# Tracing mutations in a nanobody against a Candida glabrata protein

The surface covered by this nanobody combined a loop near the target's N-terminus, bearing leucines and an arginine, with a largely hydrophobic patch formed by helices and strands. The target was a protein, or one domain of it, encoded on chromosome L of Candida glabrata (Nakaseomyces) strain CBS138. All structures and binding outcomes here were computed, and none was measured.

Target sequence: MEYKDLLRVSDFIGSTLFIEIDDDRSLQGILVAVDCQMNLLLDHVHEHTKSIGSRTLGLVSVPQYTIKNIKISQAKFNALVDFKKELQRNIV

Starting nanobody: QVQLVEYGGGSVQAGGYLRLSCVASGSTFVILTAGWYRQAPGKERELVASILFFSLTDYADSVKGRFTISRDNAKNTVYLQMNSLKPEDTAVYYCAALGGRDSDSPYWGQGTQVTVSS

Residues are numbered sequentially along each chain, without an antibody numbering scheme. Initially, the binder's CDR1 loop lay against target L6, L7, V9 and M38, CDR2 covered the patch around target F12 and I70, and CDR3 ran past target R8. A script chose the mutations, making each variant from the best design so far, called the parent.

## L52Y+T57L

In CDR2, L52 rested on target F12, while T57 grazed target F77. With both mutated, the predicted outcome was improved binding, and this variant became the parent.

Y52 reached target L7, F12 and F77 and hydrogen-bonded to the L7 backbone, whereas L57 made no lasting contact. The ring plausibly fitted this hydrophobic patch better, although neither mutation was tested alone.

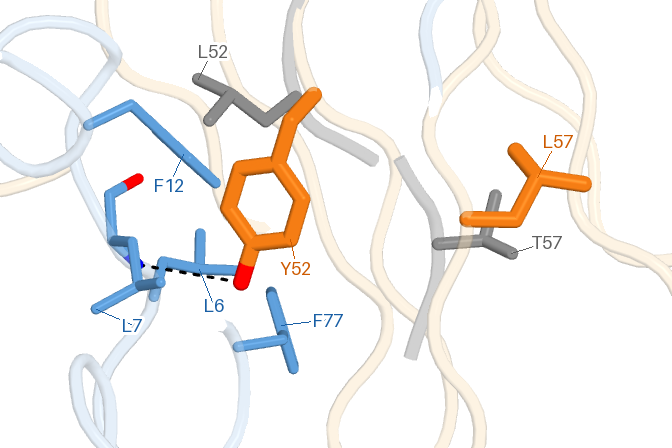
L52Y+T57L beside target L6, L7, F12 and F77, with old side chains gray, new ones orange and target residues blue. Here and below, any dashes link polar atoms that lie close in one sampled model; the text follows the consensus of the predictions, so the two can differ.

## V30R

V30, in CDR1, only brushed target C36. The V30R variant's modelled grip was about as tight as before, so the parent stayed. The arginine found no steady partner, suggesting that this position contributed little.

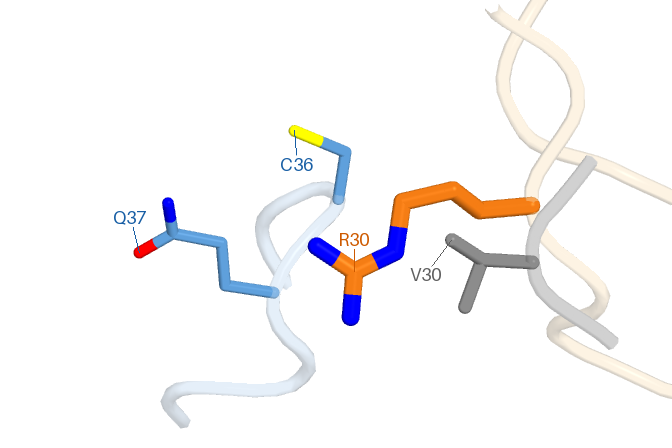
V30R near target C36 and Q37.

## L32E

Binder L32 lay against target V9 and M38. L32E was predicted to benefit binding and was carried forward.

The glutamate kept both contacts, as its methylene groups allow. Elsewhere, binder L56 gained contact with target F12, but hydrogen bonds to target L7 and R8 disappeared. The contacts did not clearly explain the gain.

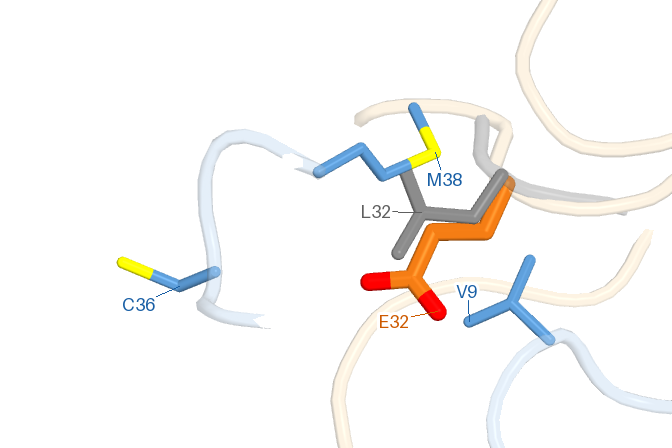
L32E with target V9, C36 and M38.

## I31R+Y52D

Binder I31 skimmed target M38, while Y52 sat among target L6, L7, F12 and F77. Versus the parent, I31R+Y52D was predicted to bind far worse.

No reliable binding arrangement emerged. Burying an aspartate among hydrophobic residues was probably costly, though the arginine may have contributed.

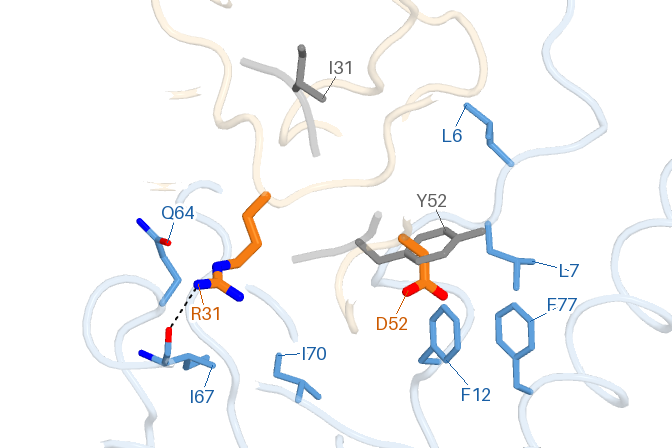
I31R+Y52D with target residues including L6, L7, F12 and F77.

## F54Y+G100V

Binder F54 touched target M38 and Q64, and G100 had no stable contact. One would expect F54Y+G100V, from the computation, to bind more tightly, and it became the parent.

Y54 kept the same neighbours, while V100 reached target C36. Binder E32 now formed a salt bridge with target R8 and a hydrogen bond to the target's V9 backbone. These additions may have outweighed losses elsewhere, but the credit belonged to the pair.

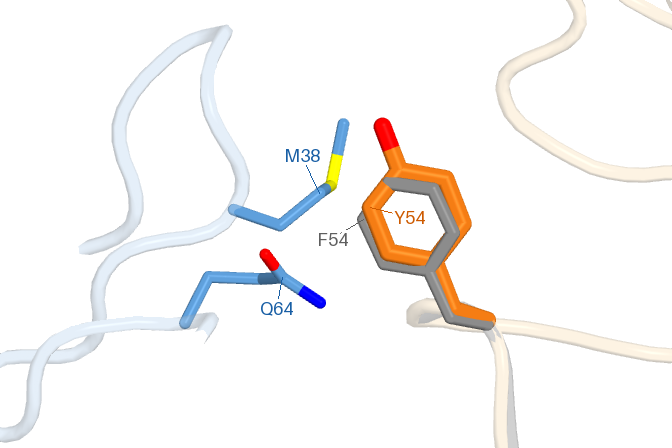
F54Y beside target M38 and Q64.

## Y52M+L98K

Binder Y52 contacted target L7, F12 and F77, and L98 leaned on target L6 and R8. When both were changed, the computed result was a large decline.

The binder shifted, M52 had no steady contact, and K98 sat near the positive charge of target R8. Lost packing and repulsion were both plausible causes.

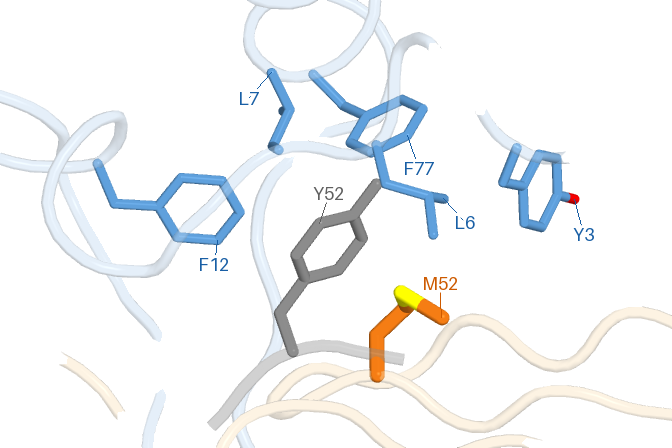
Y52M with target Y3, L6, L7, F12 and F77.

## L98K

Here only binder L98, the neighbour of target L6 and R8, was replaced. The variant's predicted grip was far looser than the parent's.

The nanobody docked differently, with K98 scarcely reaching target R8. Leucine can lie along the hydrocarbon stem of an arginine, whereas lysine brings a like charge, which probably made this mutation harmful by itself.

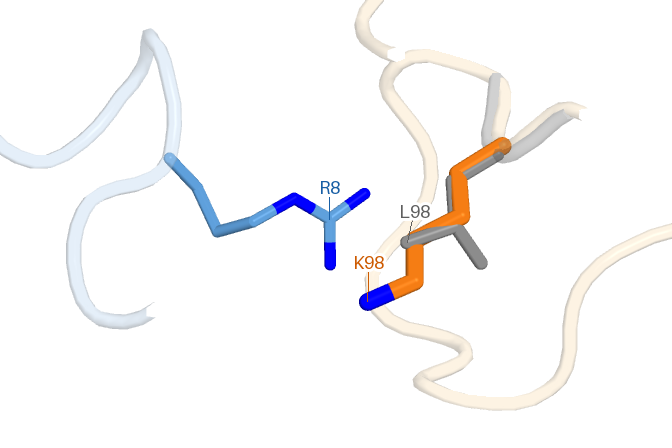
L98K near target R8, with the old binder laid onto the new pose.

## D102E

Binder D102 shared a backbone hydrogen bond with target R8. D102E was likely neutral for binding, according to the prediction, and was not kept.

E102 met target R8 only lightly, and binder Y37 gained contact with target Y3. That particular hydrogen bond seemed dispensable, at least with the negative charge preserved.

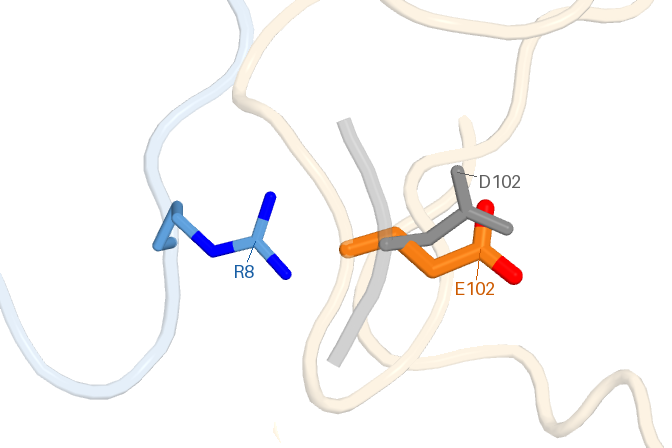
D102E beside target R8.

## L56V+S103P

Binder L56 nestled against target F12, I70 and I72, and S103 made a backbone hydrogen bond with target R8. Against the parent, L56V+S103P bound far worse in the model.

V56 lost its contacts and P103 hardly touched target R8. Valine may have been too short, while proline, which restricts the backbone and lacks an amide hydrogen, may have disturbed CDR3.

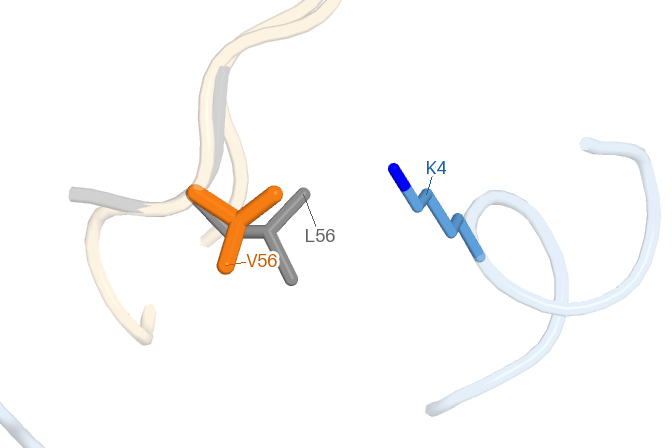
L56V and target K4, with the old binder laid onto the new pose.

## F53Y+L98P

Binder F53 was surrounded by target V9, F12, L31, L40 and I70, while L98 touched target L6 and R8. F53Y+L98P would be expected to bind far more weakly.

The nanobody could not be placed with confidence. A hydroxyl in a nonpolar pocket or a proline distorting CDR3 could each account for this.

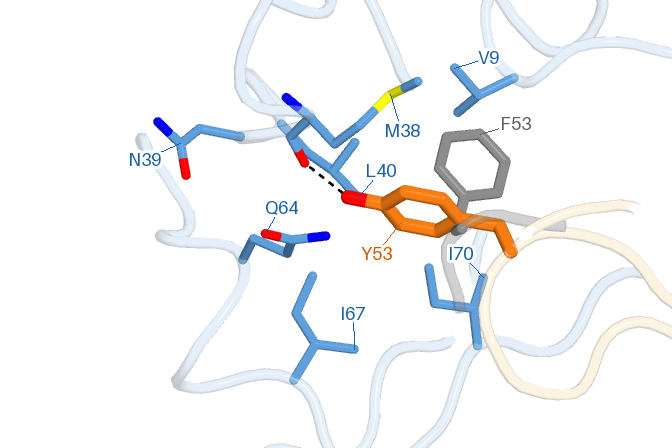
F53Y with target residues including V9, M38, L40 and I70.

## S55G+V100Y

Binder S55 skirted target residues I67 to I70, and V100 rested on target C36. Mutating both brought a large decline in predicted binding.

G55 remained marginal. Y100 spread across target V9, V34, C36, Q37 and M38 and hydrogen-bonded to the D35 backbone, but the binder sat differently. The bulky ring may have displaced it, or glycine may have loosened CDR2.

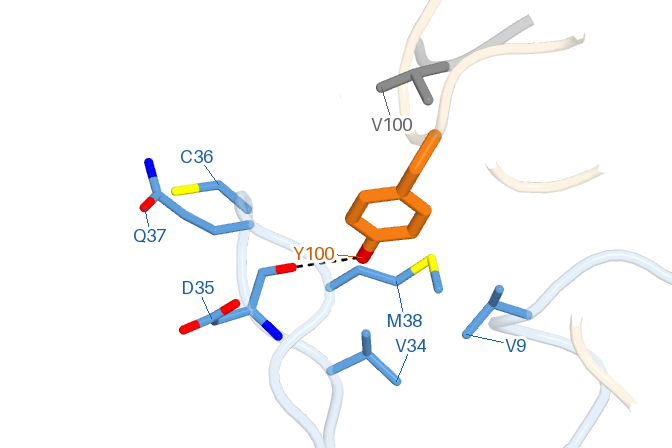
V100Y among target V9, V34, D35, C36, Q37 and M38.

## Y52M

This mutation alone removed the binder's ring from target L7, F12 and F77. The variant's computed grip was far looser than before.

M52 touched target R8, V9 and F12 instead, and binder F53 lost target F12. A flexible chain apparently could not replace the tyrosine that spanned target L7 and F77.

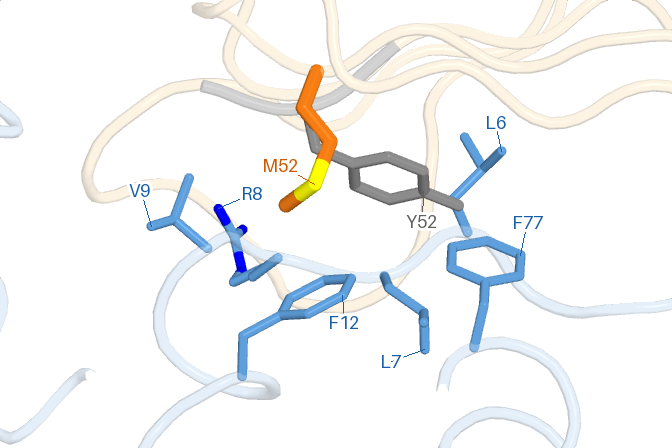
Y52M with target L6, L7, R8, V9, F12 and F77.

## Y54F+D58G

Binder Y54 touched target M38 and Q64, while D58 hydrogen-bonded to target Q74 and lay against F77. Relative to the parent, Y54F+D58G was predicted to be detrimental.

F54 kept the same partners, but G58 held none. That pointed toward the lost aspartate, although a role for the tyrosine hydroxyl could not be excluded.

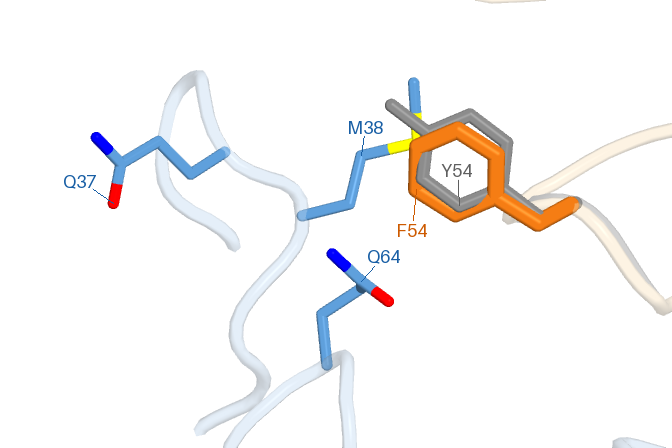
Y54F beside target Q37, M38 and Q64.

## S55Y

Binder S55 made only glancing contact with target I67, K68, N69 and I70. Versus the parent, S55Y was modelled to bind worse.

Yet Y55 pressed against that whole stretch and hydrogen-bonded to the target's I67 backbone. The contacts left the decline unexplained, showing that a larger interface need not be a better one.

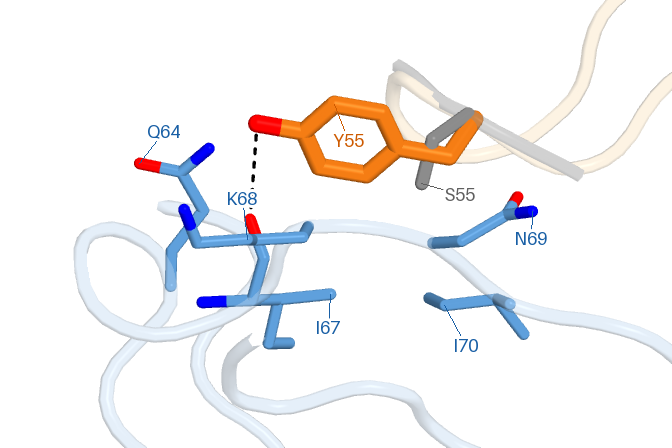
S55Y with target Q64, I67, K68, N69 and I70.

## T33Y+A34H

Binder T33 hydrogen-bonded to the backbone of target L7 and touched R8, while A34 grazed target L6. One would expect T33Y+A34H to bind far more weakly than the parent.

Y33 contacted only target L6, and H34 had no steady partner. The larger side chains probably fitted poorly so close to the target's loop, costing the hydrogen bond.

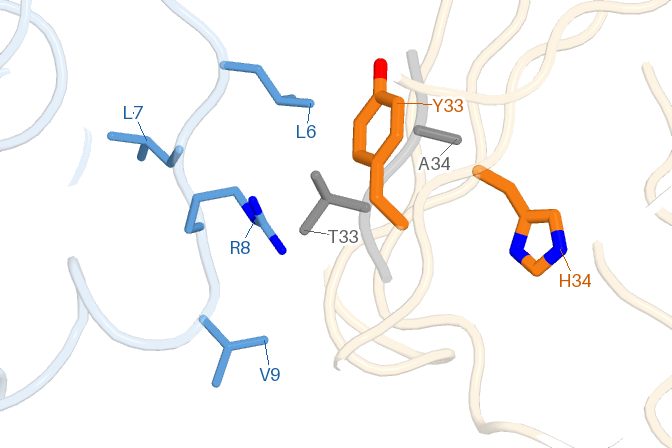
T33Y+A34H along target L6, L7, R8 and V9.

## Y52W

Binder Y52, seated against target L7, F12 and F77, was enlarged to tryptophan. The predicted outcome was a steep decline.

W52 kept target F12 but traded L7 and F77 for V9 and I70, and binder F53 lost target L31. Aromatic character was apparently insufficient: tyrosine's size and shape, and perhaps its hydroxyl, seemed to matter.

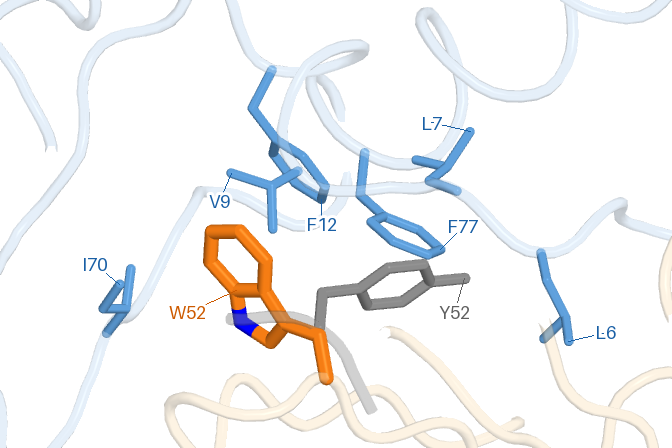
Y52W with target L6, L7, V9, F12, I70 and F77.

## E32R+A96R

Binder E32 formed a salt bridge with target R8, bonded to the V9 backbone and touched M38, while A96 brushed target L6. The E32R+A96R variant's predicted grip was far looser.

No dependable complex emerged. Adding positive charge near target R8 probably replaced attraction with repulsion, and binder R96 may also have caused crowding.

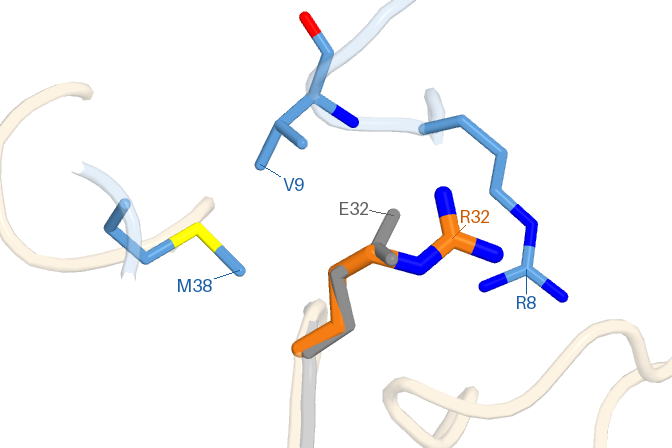
E32R with target R8, V9 and M38, the variant laid onto the parent's pose.

## The resulting design and what the target wants

The best design carried L32E+L52Y+F54Y+T57L+G100V. It was predicted to bind far better than the starting nanobody, with a confidently modelled interface.

Final sequence: QVQLVEYGGGSVQAGGYLRLSCVASGSTFVIETAGWYRQAPGKERELVASIYFYSLLDYADSVKGRFTISRDNAKNTVYLQMNSLKPEDTAVYYCAALGVRDSDSPYWGQGTQVTVSS

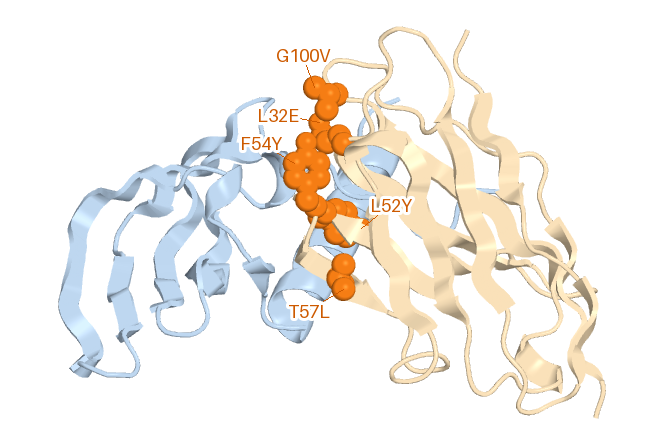
The final complex, with the target pale blue, the binder pale orange and side chains that differ from the start as orange spheres.

On the hydrophobic patch, the predictions favored a closely fitted CDR2: tyrosine at binder position 52 across target L7, F12 and F77, phenylalanine at 53 in the adjoining pocket, and leucine at 56 reaching target I70 and I72. Binder Y54, D58 and V100 lined the edges, at target M38, Q74 and C36 respectively. Apart from position 52, these preferences rested on paired mutations.

Along the N-terminal loop, they favored a small hydrogen-bonding residue at binder position 33, a nonpolar leucine at 98, and acidic partners for target R8. Binder E32 and D104 supplied the salt bridges, supported by backbone hydrogen bonds involving G99, D102 and S103.

The predictions argued against positive charge near target R8, methionine or tryptophan at binder position 52, and tyrosine at 55. Less certainly, they disfavored aspartate at 52, prolines at 98 and 103, and bulky rings at 33, 34 and 100.